Substitutions in a minibinder against a bacterial GH26 domain-containing protein

The target was a bacterial GH26 domain-containing protein, possibly just one domain of it, with this sequence: MLWDIDRNQEIGTIPHPDGWKALSERLDPAEFQAIIDELNSKIDGSKIQTSSWMPGADWTGTAYQAIYEKAARFDTQLAAKLFGLMVWYTFMQRDEYWAFGRFEKDGVPIEGLTYFRVDP

The binder was a helical minibinder of 94 residues, which started as: SKKKSKYAEIIEILLIYVEEFRDLAKEYREEKGGKNEAEEALEEEIEAIYKKLKKTAKSGDPEELLAFLRDRGAKSRLARSLLFALQKLLRAAA

The predicted pose of the binder on its target:
Amino acid sequence: MLWDIDRNQEIGTIPHPDGWKALSERLDPAEFQAIIDELNSKIDGSKIQTSSWMPGADWTGTAYQAIYEKAARFDTQLAAKLFGLMVWYTFMQRDEYWAFGRFEKDGVPIEGLTYFRVDP
Amino acid sequence: SKKKSKYAEIIEILLIYVEEFRDLAKEYREEKGGKNEAEEALEEEIEAIYKKLKKTAKSGDPEELLAFLRDRGAKSRLARSLLFALQKLLRAAA
Repeated sequence: MLWDIDRNQEIGTIPHPDGWKALSERLDPAEFQAIIDELNSKIDGSKIQTSSWMPGADWTGTAYQAIYEKAARFDTQLAAKLFGLMVWYTFMQRDEYWAFGRFEKDGVPIEGLTYFRVDP
Repeated sequence: SKKKSKYAEIIEILLIYVEEFRDLAKEYREEKGGKNEAEEALEEEIEAIYKKLKKTAKSGDPEELLAFLRDRGAKSRLARSLLFALQKLLRAAA
């Protein structure tokens, strides 16, 4: 589950509903599930993840390619946003507690959200 | 005492988290072929926090670590996230 450390409450909603709709409508159920499975394989056993770092530089041959080609229709920036929504959803569905935030130093952020496990 | 305090064990959990984040940042930098100023600044912050975690994991002193993370948390999302995690783990252990 996701935890909002600023408001001290569980997150039960997905931001950017138009983007989430594009994922659910444009991906086949098997493609959607393959992305979730691949994300969960990276999350299992880890304590921290940064969403923009999870897929690597080249999506070719990965489950994530369907996000780029089908959900985002070859729009690279939209693909990055939609990938971030898949990661958000994946963490929402896990049993562990995960805090999240955009990591920055001196007002300059890194790309993507960082998810940090907060339960023992 | 002859066995680790529960506080030393909790701090070691956070140490493992920060070690993992260091490894992820390095892996991404190698794939990307470099890093921007924000990523460099974050790696410096990771190292500073790592050093404090190592010290306090040896002492088992959660108050020193809490004070350090509070001080940095106004300007460091990593420190703020670790502060929240530490407070949650300490409450669960109480």

The site on the target included strand residues Trp3, Ile48, Thr50, Phe116 and Arg117, the helical Trp53, and loop residues such as Ile5, Asp6, Lys47, Phe103, Ile110 and Val118. All structures and binding changes here were computed predictions, and none was measured. Each mutant was compared with the best design so far, the parent sequence from which it was made. The starting design could not be placed confidently on the target.

Once Tyr17→Arg in helix 1 and Lys88→Leu in helix 4 were in the sequence, predicted affinity was higher. A defined pose appeared, with Arg17 lying against target Lys47 and hydrogen bonding to the backbone of target Arg117 and Asp119, despite the nearby positive charge of Arg117. Leu88 only grazed target Val118 and Asp119. The arginine looked more involved, but neither substitution was tested alone. Both were carried forward.

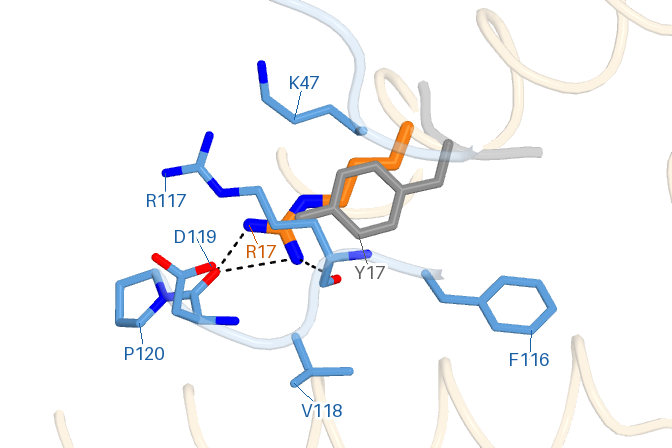
Tyr17→Arg near target Lys47, Arg117 and Asp119, with the old side chain gray, the new one orange and target residues blue. Dashes in these pictures mark polar contacts in a single prediction; some don't hold up in repeat predictions, and the text doesn't count them.

Glu45→Ile, in helix 2, greatly weakened predicted binding. Glu45 had rested against target Phe103, and the mutant had no reliable pose. Isoleucine can suit an aromatic neighbor, but its short, branched shape may have been a poor replacement for a flexible side chain with a water-friendly tip.

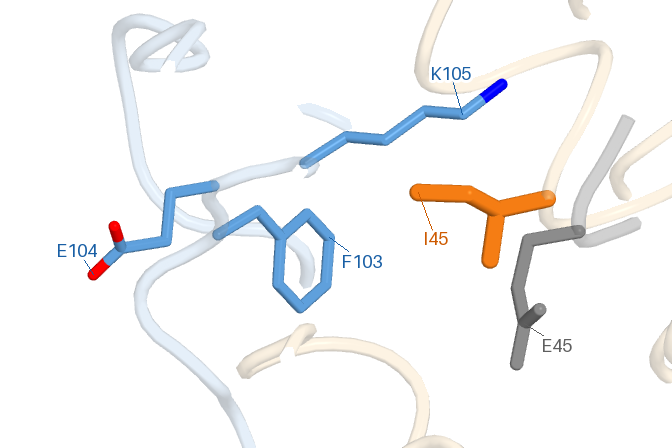
Glu45→Ile near target Phe103, Glu104 and Lys105.

Phe21→Ser, in helix 1, was predicted to render the binder less potent than the parent sequence. The ring had packed against target Ile48, Trp53 and Thr114, and without it the binder's placement became uncertain. A small polar serine probably could not cover that largely hydrophobic patch.

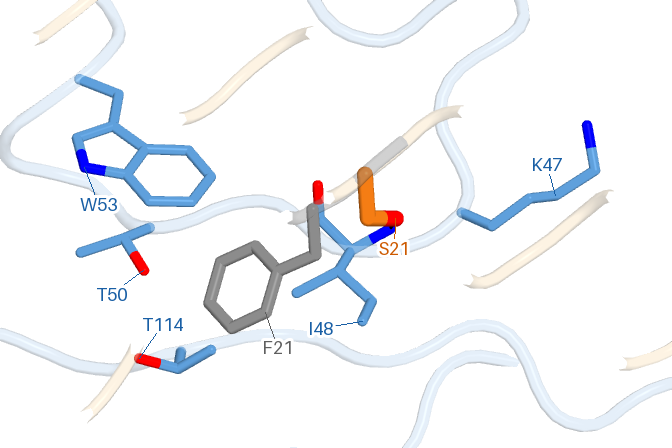
Phe21→Ser near target Ile48, Trp53 and Thr114.

When Arg80→Val was introduced in helix 4, the model showed looser binding. Arg80 had lain against target Ile5, hydrogen bonded to its backbone and formed a salt bridge with target Asp6. A valine side chain could supply neither polar interaction, which may explain why no convincing pose remained.

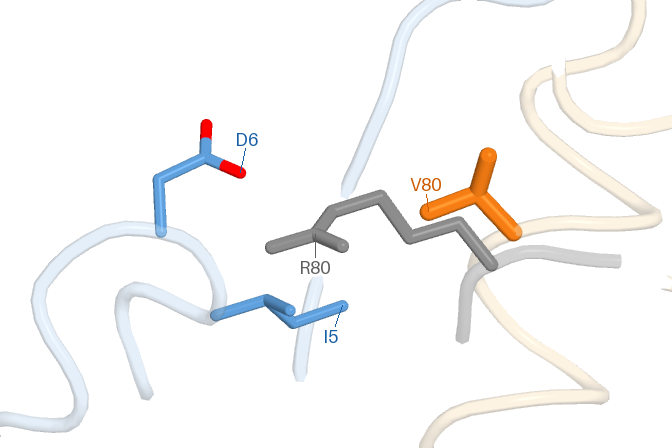
Arg80→Val near target Ile5 and Asp6.

With Glu20→Leu and Tyr28→Asn in helix 1, predicted affinity was much lower. Glu20 had touched target Ser46 and Lys47, bonding to the latter's backbone, while Tyr28 had leaned on target Trp53. The mutant could not be positioned reliably, and losing the carboxylate, the ring or both could have been responsible.

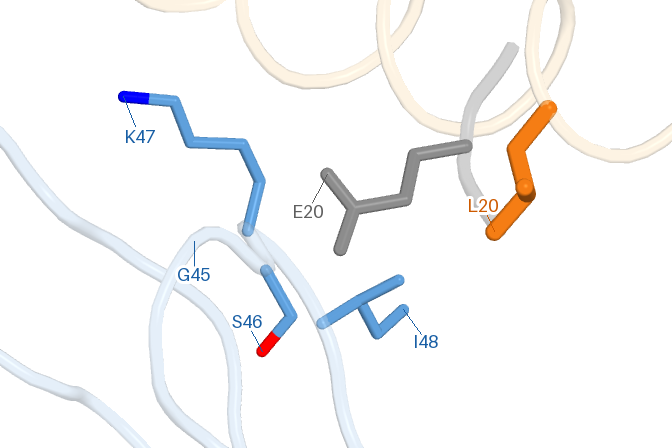
Glu20→Leu near target Ser46 and Lys47.

Leu24→Glu, in helix 1, greatly improved predicted binding. Leucine had only brushed target Ile48, Gln49 and Trp53. Glutamate settled against target Ser46, Lys47 and Ile48 and hydrogen bonded to the backbone of the last two, suggesting that exposed amides there wanted an acceptor. Binder Glu20 also gained a salt bridge with target Lys47, and binder Tyr28 a hydrogen bond to target Gln49, while binder Phe21 traded target Trp53 and Thr114 for Lys47. This mutant became the parent sequence.

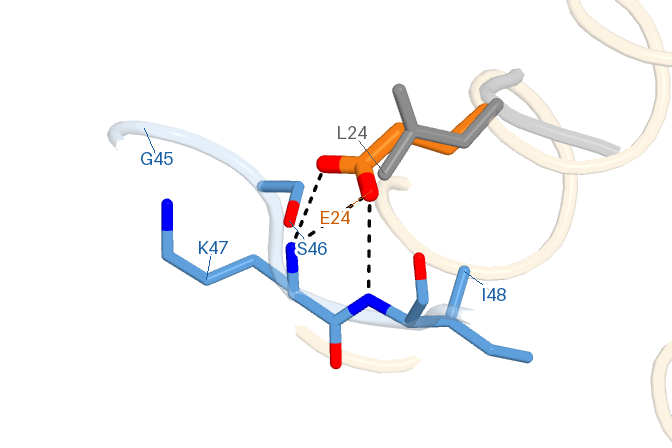
Leu24→Glu near target Ser46, Lys47 and Ile48, with the old binder laid onto the new pose.

Phe84→His, in helix 4, rendered the binder far less potent in the model. Phenylalanine had covered target Trp3, Ile5 and Val118, whereas histidine made only a glancing contact with target Asn8. Binder Arg80 also lost its backbone hydrogen bond to target Ile5. The smaller, more polar ring apparently suited this greasy cluster poorly.

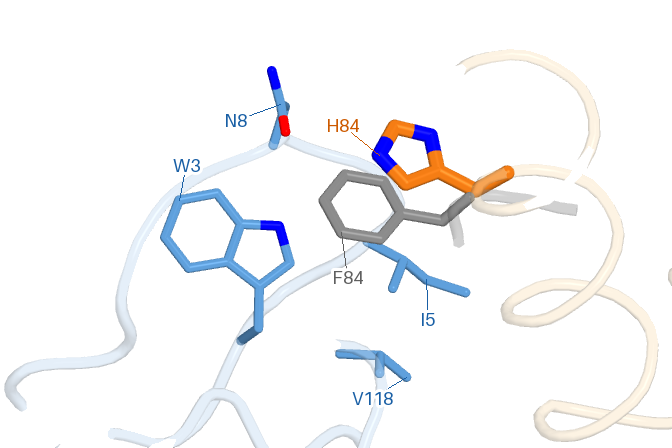
Phe84→His near target Trp3, Ile5, Asn8 and Val118.

Introducing Phe21→Val gave much looser predicted binding. Valine still met target Lys47 and Ile48 but no longer reached Phe116, and binder Tyr28 lost its hydrogen bond to target Gln49. Hydrophobicity alone seemed insufficient without the ring's reach.

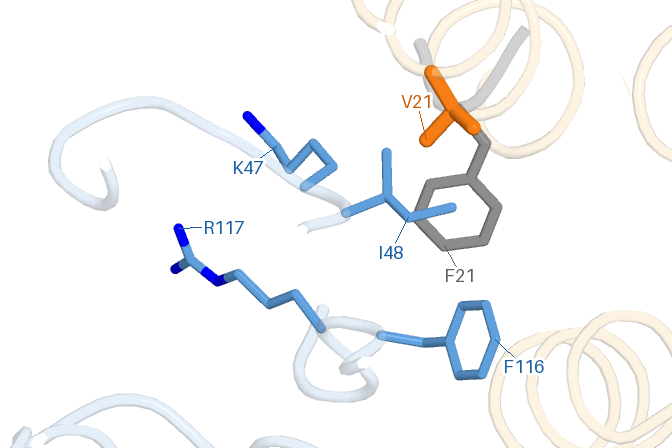
Phe21→Val near target Lys47, Ile48 and Phe116.

Once Arg17→Pro was in place, computed affinity fell sharply. Proline kept contact with target Lys47, but the hydrogen bonds to the backbone of target Arg117 and Asp119 disappeared. The pose shifted, and binder Glu20 lost its salt bridge. Besides having no donor to offer, proline may have distorted helix 1.

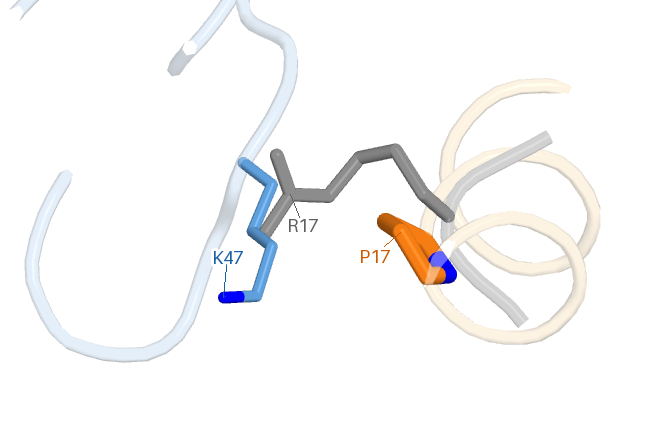
Arg17→Pro near target Lys47, with the old binder laid onto the new pose.

Phe21→Tyr had essentially no effect on predicted binding. Tyrosine preserved the packing against target Lys47, Ile48 and Phe116 and added a hydrogen bond to the backbone of target Arg117. That bond perhaps only repaid the cost of taking the hydroxyl out of water. The parent sequence kept phenylalanine.

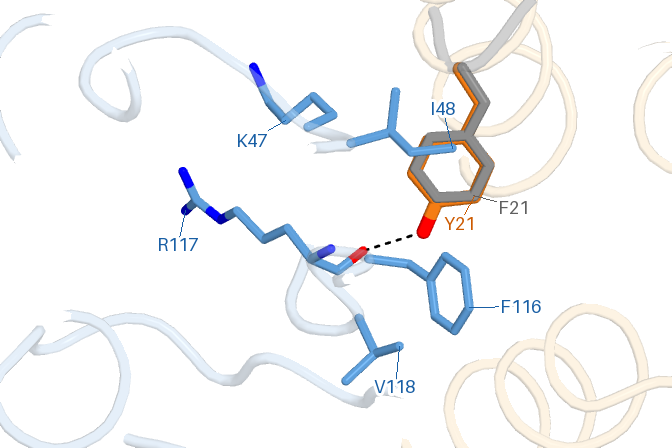
Phe21→Tyr near target Lys47, Ile48, Phe116 and Arg117.

Glu40→Lys and Ile46→Ser, in helix 2, were together predicted to render the binder far less potent. Position 40 had no lasting target contact either way, and serine gave up isoleucine's faint touch on target Ile48. Yet the pose moved, and binder Glu20 lost its salt bridge with target Lys47. Ile46 may have supported the binder's own fold, though the charge reversal could not be ruled out.

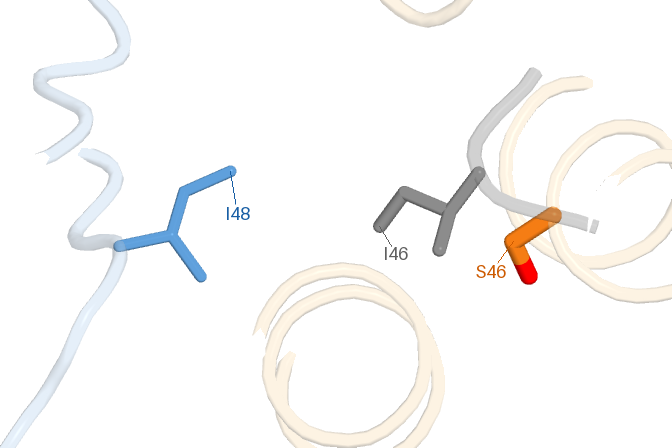
Ile46→Ser near target Ile48.

When Arg80→Phe was introduced, modelled binding loosened. The ring lay against target Ile5 and Asp6 but made neither the backbone hydrogen bond nor the salt bridge. As with valine, nonpolar bulk seemed unable to replace arginine's polar interactions.

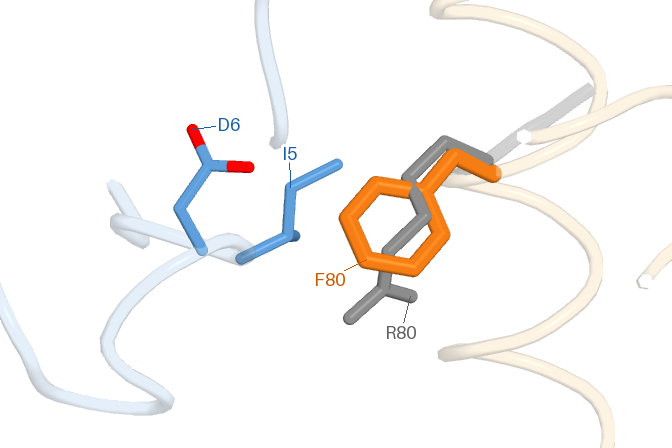
Arg80→Phe near target Ile5 and Asp6.

With Tyr28→Asn in helix 1 and Leu42→Gln in helix 2, expected affinity was much lower. Tyr28 had contacted target Gln49 and Trp53, and Leu42 had nestled among target Ile48, Trp53 and Phe103. No dependable pose survived. Polar amides probably matched this hydrophobic surface badly, but their separate effects were unknown.

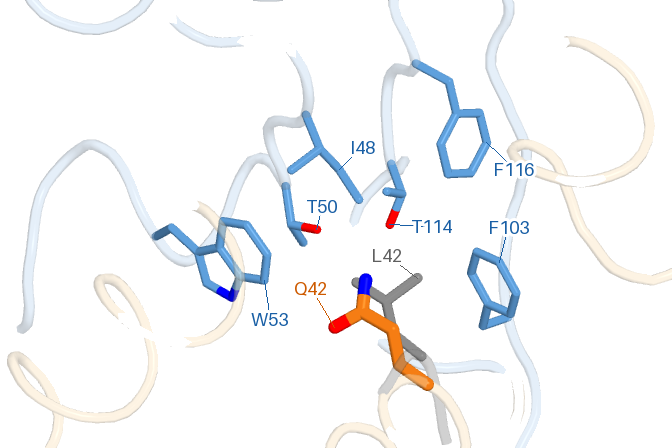
Leu42→Gln near target Ile48, Trp53 and Phe103, with the mutant laid onto the earlier design's pose.

Glu40→Phe left predicted binding about the same. Neither side chain engaged the target consistently, which fitted the result, although binder Lys32 gained a hydrogen bond to the backbone of target Trp53. The substitution was not kept.

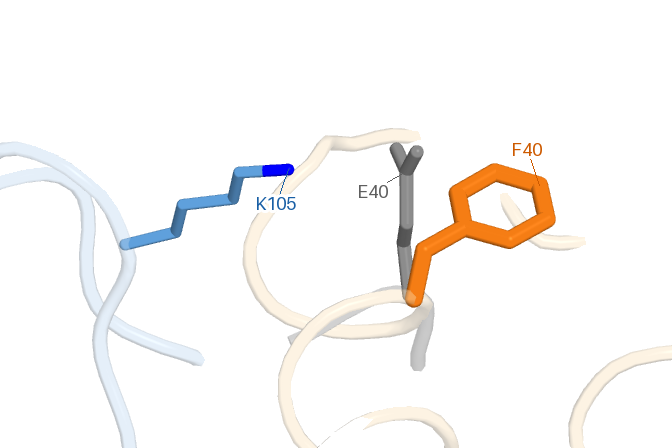
Glu40→Phe, shown with target Lys105.

Ala38→Leu, in helix 2, was predicted to render the binder more potent than the parent sequence. Alanine had reached only target Ile110, while leucine also met Thr50 and Phe103, probably filling spare room with nonpolar surface. Binder Glu37 and Ala41 gained contacts with target Ile110 and Phe103, respectively. Leu38 was carried forward.

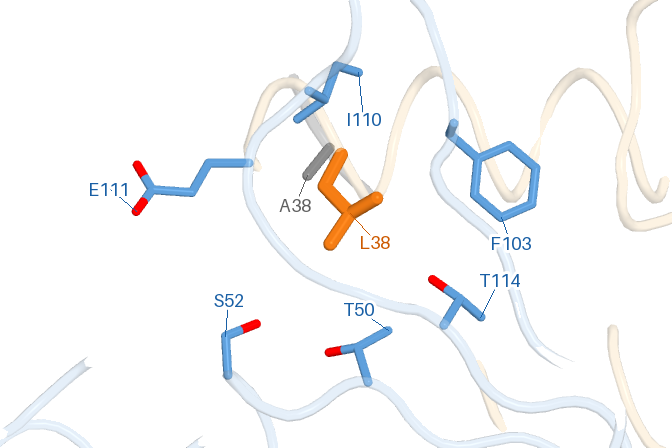
Ala38→Leu near target Thr50, Phe103 and Ile110.

Introducing Ile46→Met and Phe84→Ile gave much looser computed binding. Methionine lost the marginal contact with target Ile48, and Ile84 retained target Trp3 and Ile5 but missed Val118. The loss of coverage echoed the histidine mutant, although position 46 could also have contributed.

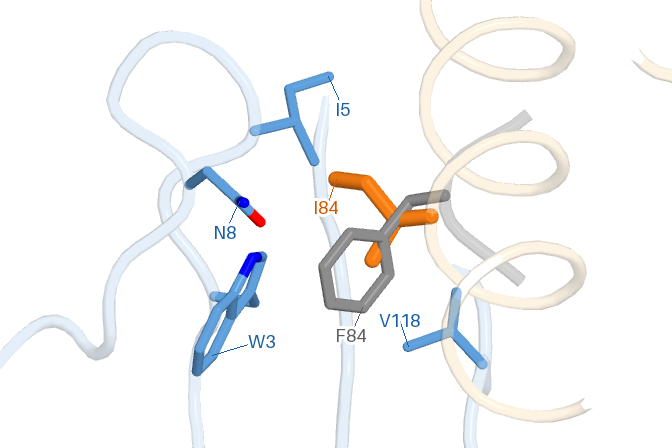
Phe84→Ile near target Trp3, Ile5 and Val118.

Once Phe21→Tyr was placed in the parent sequence that now carried Leu38, predicted affinity was essentially unchanged. Tyrosine again bonded to the backbone of target Arg117 and touched Lys47 and Ile48, but this time lost target Phe116. The gain and loss may have offset each other, and phenylalanine stayed.

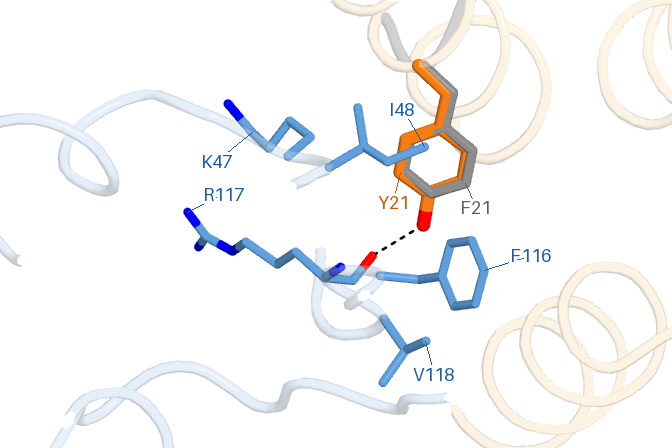
Phe21→Tyr near target Lys47, Ile48, Phe116 and Arg117.

The best design overall carried Tyr17→Arg, Leu24→Glu, Ala38→Leu and Lys88→Leu. It had a confidently modelled interface and was predicted to bind far better than the start. Its sequence was: SKKKSKYAEIIEILLIRVEEFRDEAKEYREEKGGKNELEEALEEEIEAIYKKLKKTAKSGDPEELLAFLRDRGAKSRLARSLLFALQLLLRAAA

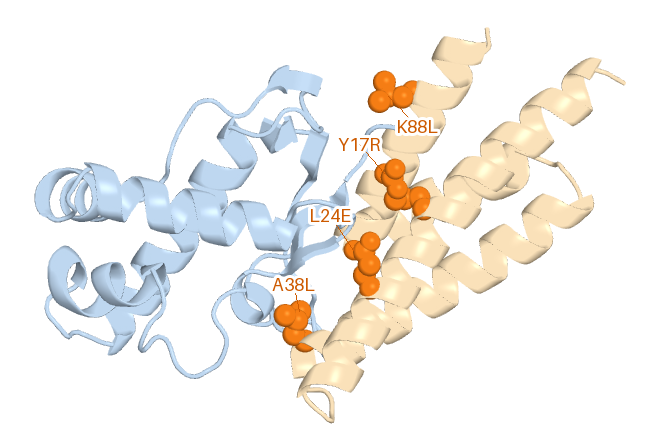
The final complex, with the target pale blue, the binder pale orange and side chains that differ from the start as orange spheres.

The predictions favored a binder that combined hydrophobic coverage with hydrogen bonds to the target's backbone. On the polar side, that meant Glu24 as an acceptor for target Lys47 and Ile48, Glu20 pairing with the charge of target Lys47, Arg17 as a donor to target Arg117 and Asp119, and Arg80 engaging target Ile5 and Asp6. For packing, they favored an aromatic ring at binder position 21, Phe84 across target Trp3, Ile5 and Val118, and Leu38 beside target Phe103 and Ile110.

They argued against small side chains at binder position 21, histidine at 84, proline at 17, isoleucine at 45 and nonpolar replacements for Arg80. Binder Glu20, Tyr28, Leu42 and Ile46 also looked worth preserving, though each was changed only alongside another substitution.